The target is the tRNA threonylcarbamoyladenosine biosynthesis protein TsaE from Candidatus Falkowbacteria.

Target sequence: MKSEYKMTTLQDTQRLAEQLAKKLQGGDVIGLIGNLGAGKTTFVQFLAHTLGIKQTVNSPTFNIIKVYAIKNHKSKIKNLIHIDAYRLHSAAELQALGVEEYFVDPHVVTVIEWADRVKKILPKDAMMIKIKLKKNGERIFSATSTALSQPRAFFPLPQSSHGTCLQ

Starting minibinder sequence: MSEADREYTREELEALSRRPLVDVSPETLRGLLRAARREGVVAEVAHGNAEALAEMIEAARDPEVVAALEAARRNPDSVVVSFDPDRRR

Structure prediction before any mutation:
């Protein structure tokens, strides 16, 4: 199943990230795919902020893994794990660090930038979000599954005049 | 016991915020990252030749830490882990 959204402003992207954050559950894996500058890290920044992370979320282009704590005592999600696969030689490097244990942890949400580079280790129900930057400045967010399994049904139709769900 | 099973304390992780670790085994990294999750500590793992090490070197004041980070920068296979614990905010 595939959902497409046109984003013309930063606020459109923020609203999408906020809606996603409200539906996240422990063990959820989000893979982000898009060229350098497409907006992957900006999306993660909005997601993290909505989850209550107060630390600065930097681009991890040269980093491998960043572990964030969520201090909200009422949240079941206790950690956001932010992975950037851009400079990895293989998915085996992530496996050696035990990242697959995050995928089954009821308190962890994992977000992976450049997720196509490590697709073979991702769970079948991982949500893959492709971000394409158009020449006119619009971004197209497309959500699909890595294993043809349906993404969790949590991308509601955007309410903004610019966020349009395309079938 | 394996390094992945070691139970690092919050105080140990806070001490590591001042002295990033270079080239620890993947097994040790797994244990450290597991402890960071348990203790609510921010952790970062970076490649040795990453531009992020330049920021760590600039921020470091201890000459021994600077020397270790500079050595890691010269080895693209090096891995550096650092921690930014809750500073008693």
């Amino acid at each position: 199943m595939k959902s497409e959204y046109k984003m013309t402003t930063l606020q459109d992207t923020q609203r999408l990230a906020e809606q996603l954050a409200k539906k996240l559950q422990g063990g959820d894996v989000i893979g982000l795919i898009g060229n350098l500058g497409a907006g992957k890290t900006t999306f993660v920044q909005f997601l993290a902020h909505t989850l209550g992370i107060k630390q600065t979320v930097n681009s991890p282009t040269f980093n491998i893994i960043k572990v964030y704590a969520i201090k909200n005592h009422k949240s079941k999600i206790k950690n956001l794990i932010h992975i950037d696969a851009y400079r990895l030689h293989s998915a085996a490097e992530l496996q050696a660090l035990g990242v697959e244990e995050y995928f089954v942890d009821p308190h962890v949400v994992t977000v992976i930038e450049w997720a196509d580079r490590v697709k073979k280790i991702l769970p079948k129900d991982a949500m893959m979000i492709k971000i394409k930057l158009k020449k006119n400045g619009e971004r197209i967010f497309s959500a699909t599954s890595t294993a043809l399994s349906q993404p969790r049904a949590f991308f509601p139709l955007p309410q903004s005049s610019h966020g349009t769900c395309l079938q | 016991m394996s390094e992945a099973d070691r139970e690092y304390t919050r105080e140990e992780l806070e001490a590591l915020s001042r002295r990033p670790l270079v080239d620890v085994s993947p097994e040790t990294l797994r244990g450290l990252l597991r402890a960071a999750r348990r203790e609510g500590v921010v952790a970062e793992v970076a490649h040795g030749n990453a531009e992020a090490l330049a920021e760590m070197i600039e921020a470091a004041r201890d000459p021994e830490v600077v020397a270790a980070l500079e050595a890691a920068r010269r080895n693209p296979d090096s891995v550096v882990v650092s921690f930014d614990p809750d500073r008693r905010r």

All structures and outcomes here are computed predictions, and none has been tested experimentally.

## Variant 1: positions 50, 51 and 52

Mutating the binder's alanine 50 to glutamate, glutamate 51 to aspartate and alanine 52 to arginine is predicted to be tolerated. The original residues, in helix 3, touch target Phe62, and their replacements make no lasting contact. Binder Asn49 meets that ring instead, perhaps compensating. The starting design remains the best so far.

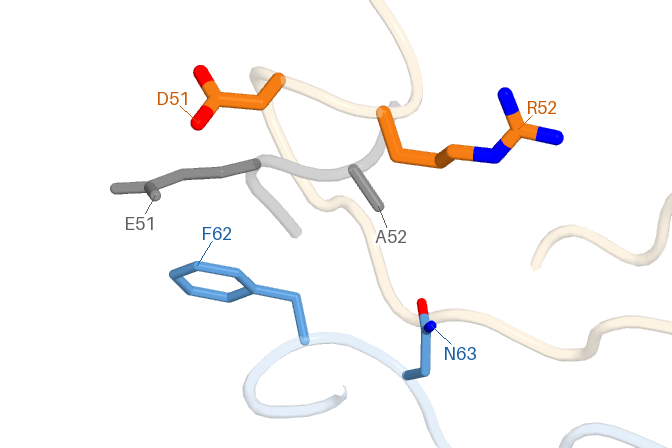
Glutamate 51 to aspartate and alanine 52 to arginine near target Phe62 and Asn63, with old side chains gray, new ones orange and target residues blue. The close-ups each come from a single predicted structure, whose polar contacts are dashed; the description keeps to bonds found in a majority of the models.

## Variant 2: positions 42, 51 and 86

Valine 42 to phenylalanine, glutamate 51 to methionine and aspartate 86 to valine together bring a large predicted loss, with no reliable placement of the binder. Val42, in strand 2, lay against target Gln55 and Lys66, while Asp86 formed a salt bridge with target Lys71. Added bulk or lost charge could be responsible, but the effects cannot be separated.

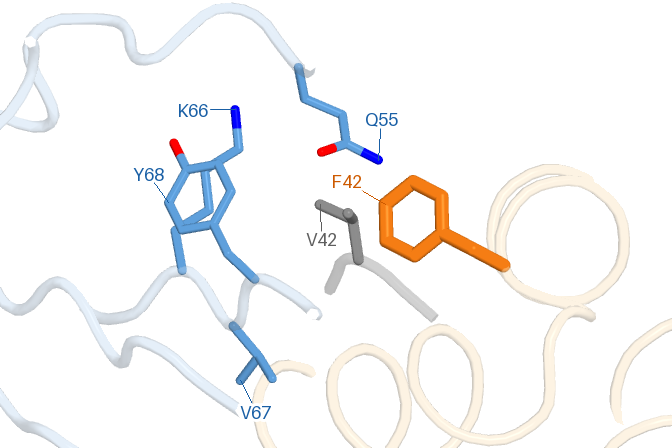
Valine 42 to phenylalanine, overlaid on the earlier pose, near target Gln55, Lys66, Val67 and Tyr68.

## Variant 3: positions 33, 41 and 44

With leucine 33 to proline, valine 41 to proline and glutamate 44 to aspartate, the variant falls far behind in the prediction. Its docking is uncertain. Leu33 and Val41 only grazed the target, whereas Glu44 bonded to target Asn63 and Lys66. Proline lacks a backbone NH and may disrupt helix 2 or the loop after it, though no mutation is tested alone.

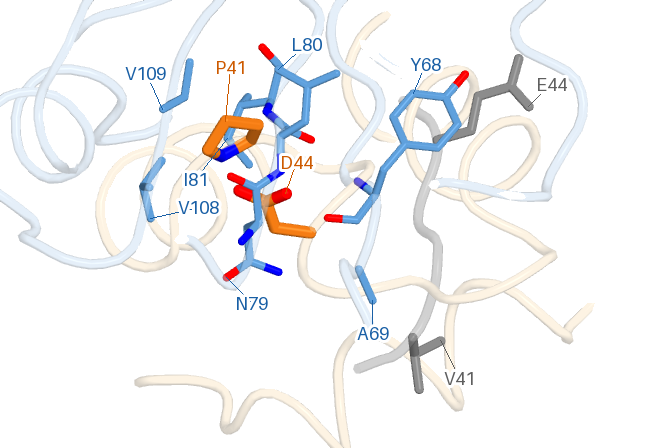
Glutamate 44 to aspartate and valine 41 to proline, overlaid on the earlier pose, with target Tyr68, Ala69, Asn79 and Ile81.

## Variant 4: position 45

Valine 45 to isoleucine comes out behind in the prediction. This strand residue keeps its backbone hydrogen bonds to target Ile64 and Ile65 but loses its snug contact with Ile65. The extra carbon seems to fit poorly where the strands pair.

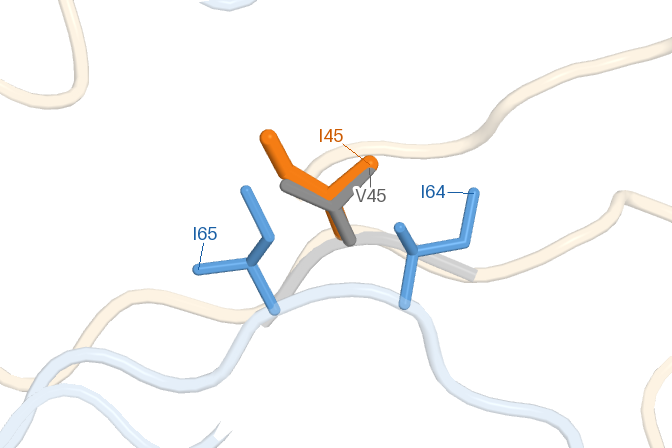
Valine 45 to isoleucine beside target Ile64 and Ile65.

## Variant 5: position 48

Glycine 48 to proline gives a large predicted gain and makes this the best design so far. The glycine had no stable contact, and the proline merely brushes target Phe62. Elsewhere, the backbone of binder Pro76 gains a hydrogen bond to target Arg87, while binder Glu51 leaves Phe62. Proline may help mainly by stiffening the loop after strand 2.

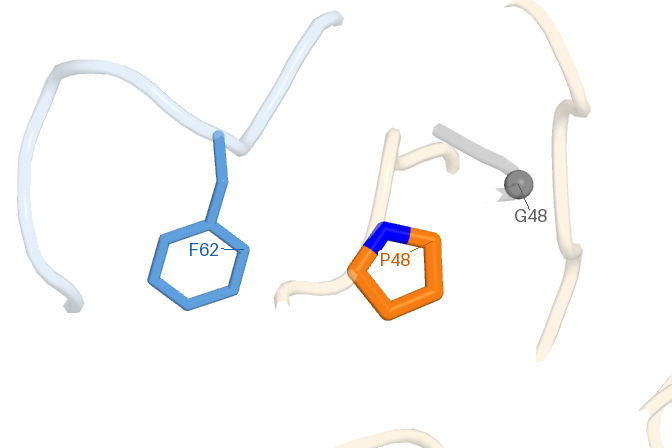
Glycine 48 to proline near target Phe62, with the old binder overlaid on the new pose.

## Variant 6: position 56

Methionine 56 to arginine is predicted to be damaging. Neither side chain holds a contact with the target, so the interface offers no explanation. A charge here might unsettle helix 3.

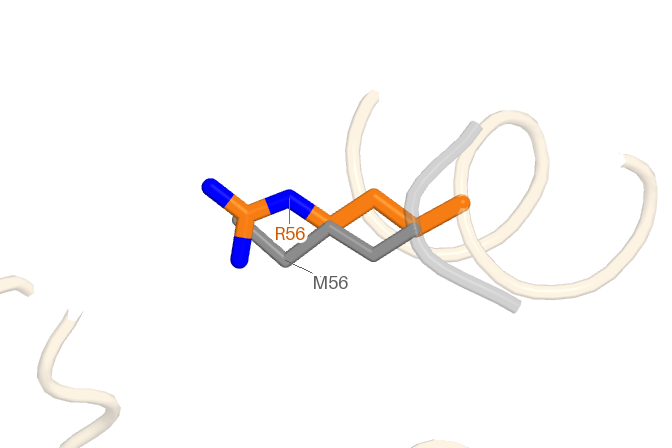
Methionine 56 to arginine, with no target residue close enough to show.

## Variant 7: position 29

A large predicted loss follows from leucine 29 to phenylalanine, and the model cannot place the binder with confidence. Leu29, in helix 2, rested against target Leu97. A broad, rigid ring probably does not fit that hydrophobic spot.

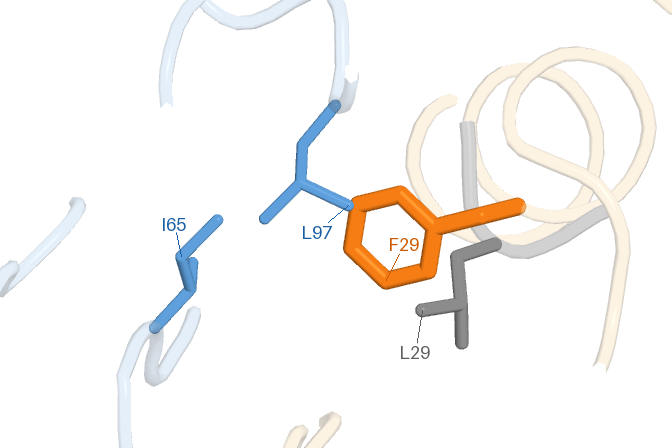
Leucine 29 to phenylalanine near target Ile65 and Leu97.

## Variant 8: position 46

Alanine 46 to valine produces a predicted loss. Valine presses on target Phe62 and Asn63, which alanine only skimmed, but the hydrogen bond from binder Pro76 to target Arg87 disappears. Closer local contact may shift the binder at a cost elsewhere.

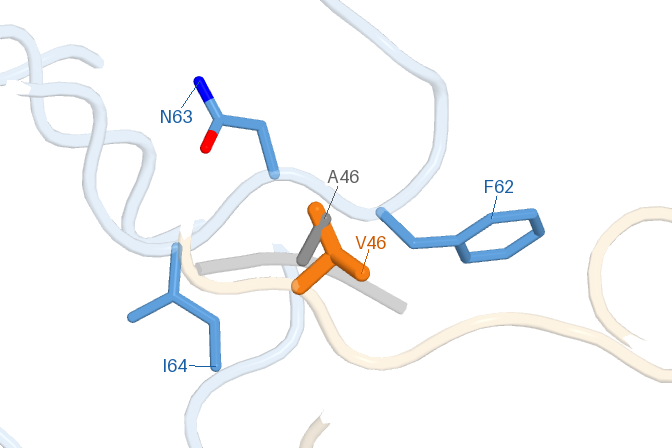
Alanine 46 to valine beside target Phe62, Asn63 and Ile64.

## Variant 9: position 87

Changing the binder's arginine 87 to leucine leaves the prediction about level. It removes a positive charge near target Lys66 and adds no contact, suggesting that this repulsion matters little. The mutation is not kept.

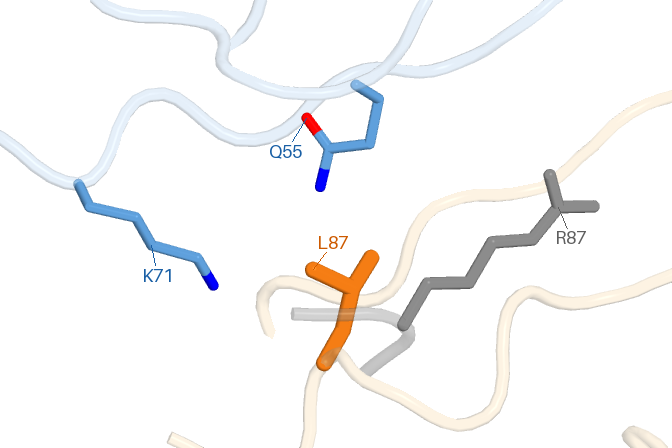
Binder arginine 87 to leucine near target Gln55 and Lys71, with the old binder overlaid on the new pose.

## Variant 10: positions 26, 47 and 76

The combination of proline 26 to methionine, histidine 47 to leucine and proline 76 to glutamine comes out behind in the prediction. Position 26 moves from target Ala96 to Leu97. Leu47 preserves the backbone bond to target Phe62 and the contact with Ile64, but both it and Gln76 lose touch with target Arg87. That may outweigh gains elsewhere, including a salt bridge from binder Arg30 to target Glu101.

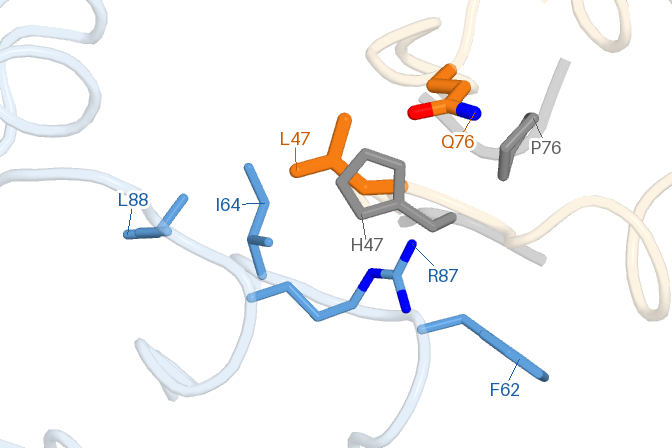
Histidine 47 to leucine and proline 76 to glutamine near target Phe62, Ile64, Arg87 and Leu88.

## Variant 11: positions 37, 44 and 87

Arginine 37 to glutamate, glutamate 44 to lysine and arginine 87 to leucine are predicted to be severely damaging, leaving no dependable binding pose. Arg37 lay along target Asn79, Ile81 and Tyr102 and paired with Glu101, while Glu44 sat against target Lys66. Since the leucine was tolerated alone, suspicion falls on the charge reversals, each of which would bring like charges together.

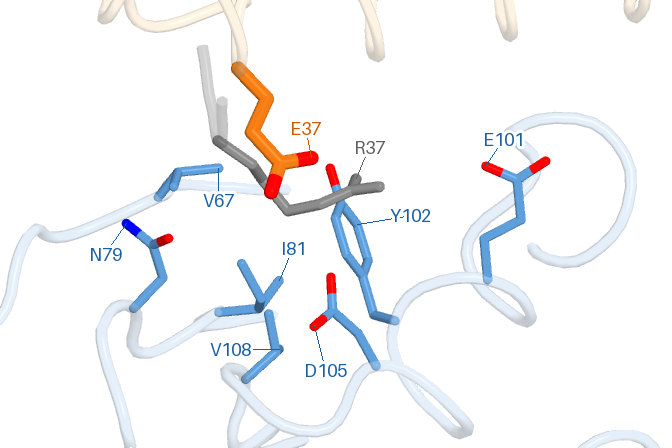
Arginine 37 to glutamate among target Asn79, Ile81, Glu101, Tyr102 and Asp105.

## Variant 12: positions 42, 44 and 46

Valine 42 to asparagine, glutamate 44 to aspartate and alanine 46 to valine come out ahead in the prediction, and all enter the best design so far. Asn42 replaces glancing contacts with a hydrogen bond to the backbone of target Ala69. Asp44 gives up target Asn63 but forms a salt bridge with Lys66. Val46, unfavorable alone, touches the target only lightly.

Binder Pro76 loses its bond, but binder Glu55 now reaches target Phe62 and Arg87, and binder Arg37 pairs with target Asp105. Better polar pairing plausibly explains the gain, which belongs to the mutations jointly.

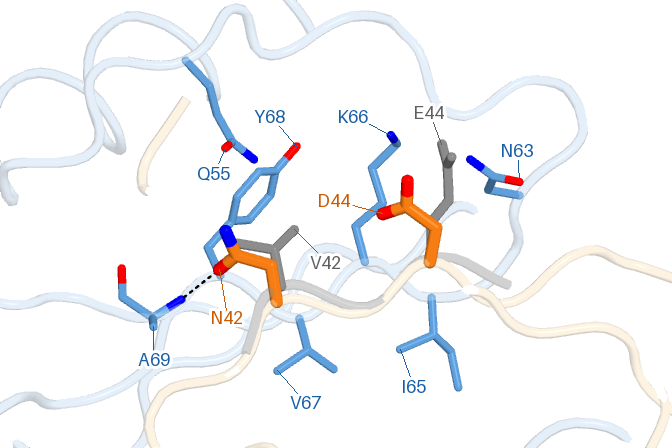
Glutamate 44 to aspartate and valine 42 to asparagine along target Asn63, Lys66, Val67 and Ala69.

## Variant 13: position 56

In this new background, methionine 56 to arginine causes a large predicted loss. Met56 now lies against target Phe62. Arginine loses that contact, and neighboring Glu55 lets go of target Phe62 and Arg87, although binder Val46 and Glu51 move against the ring. Arginine may disturb helix 3 in both backgrounds, with more to lose here.

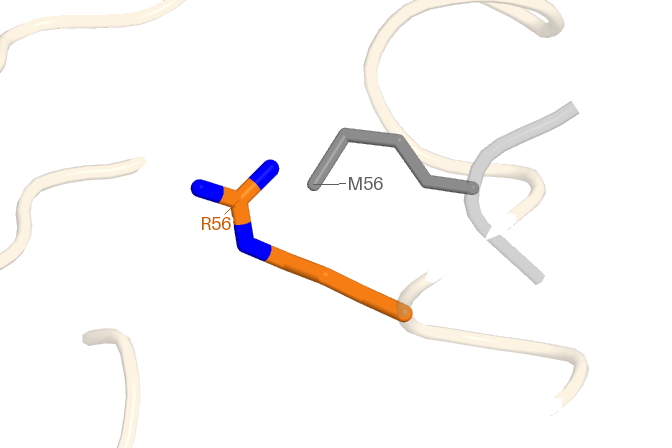
Methionine 56 to arginine, with the old binder overlaid on the new pose and no target residue close enough to show.

## Variant 14: position 26

Proline 26 to lysine is predicted to be advantageous and joins the best design so far. Proline only grazed target Ala96 and Leu97, whereas lysine settles against Leu97. No salt bridge appears, so its long hydrocarbon stem probably supplies the benefit.

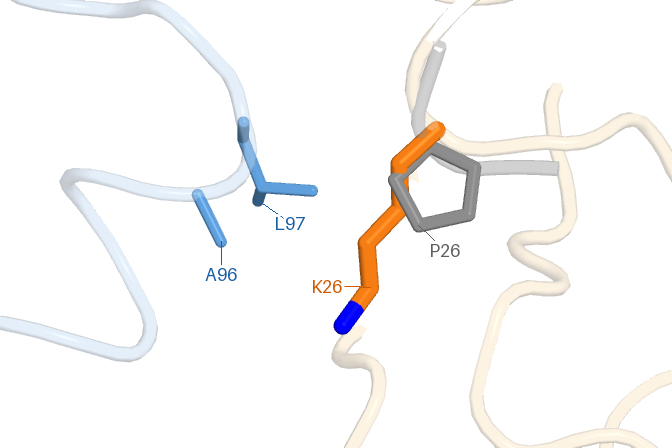
Proline 26 to lysine beside target Ala96 and Leu97.

## Variant 15: position 48

Proline 48 to tryptophan comes out behind in the prediction. Proline now touches target Ile64, and tryptophan keeps that contact while also reaching Glu93 and Leu97. The added surface apparently cannot replace proline's restraint on the loop.

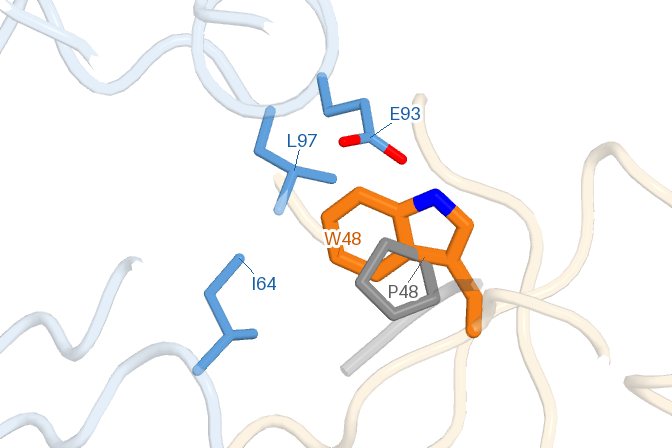
Proline 48 to tryptophan near target Ile64, Glu93 and Leu97.

## What the predictions favor

The best design overall is variant 14, which carries Lys26, Asn42, Asp44, Val46 and Pro48. It is far ahead of the start in the prediction, with a confidently modelled interface.

Final sequence: MSEADREYTREELEALSRRPLVDVSKETLRGLLRAARREGVNADVVHPNAEALAEMIEAARDPEVVAALEAARRNPDSVVVSFDPDRRR

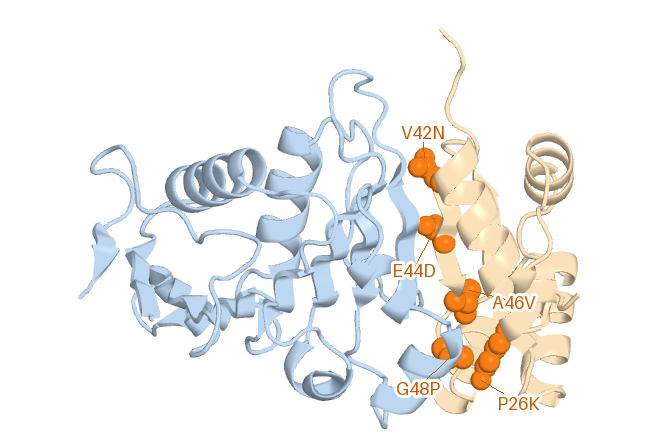
The final complex, with the target pale blue, the binder pale orange and mutated side chains as orange spheres.

The predictions favor a binder strand whose residues 43 and 45 pair with the backbone of target Ile64, Ile65 and Val67. They prefer compact valine at 45 and support asparagine at 42 together with an acidic residue at 44, facing target Lys66.

On binder helix 2, the favored pattern is aliphatic contact with target Leu97, through lysine at 26 and leucine at 29, and arginines at 34 and 37 facing target Glu101 and Asp105. Around target Phe62, Ile64 and Arg87, it is binder His47, a rigid Pro48, acidic Glu55 and hydrophobic Met56.

The predictions argue against aromatic bulk at binder positions 29 and 48, isoleucine at 45 and arginine at 56. Charge reversals at 37 and 44 and prolines at 33 and 41 also look risky, though they were tried only in combinations.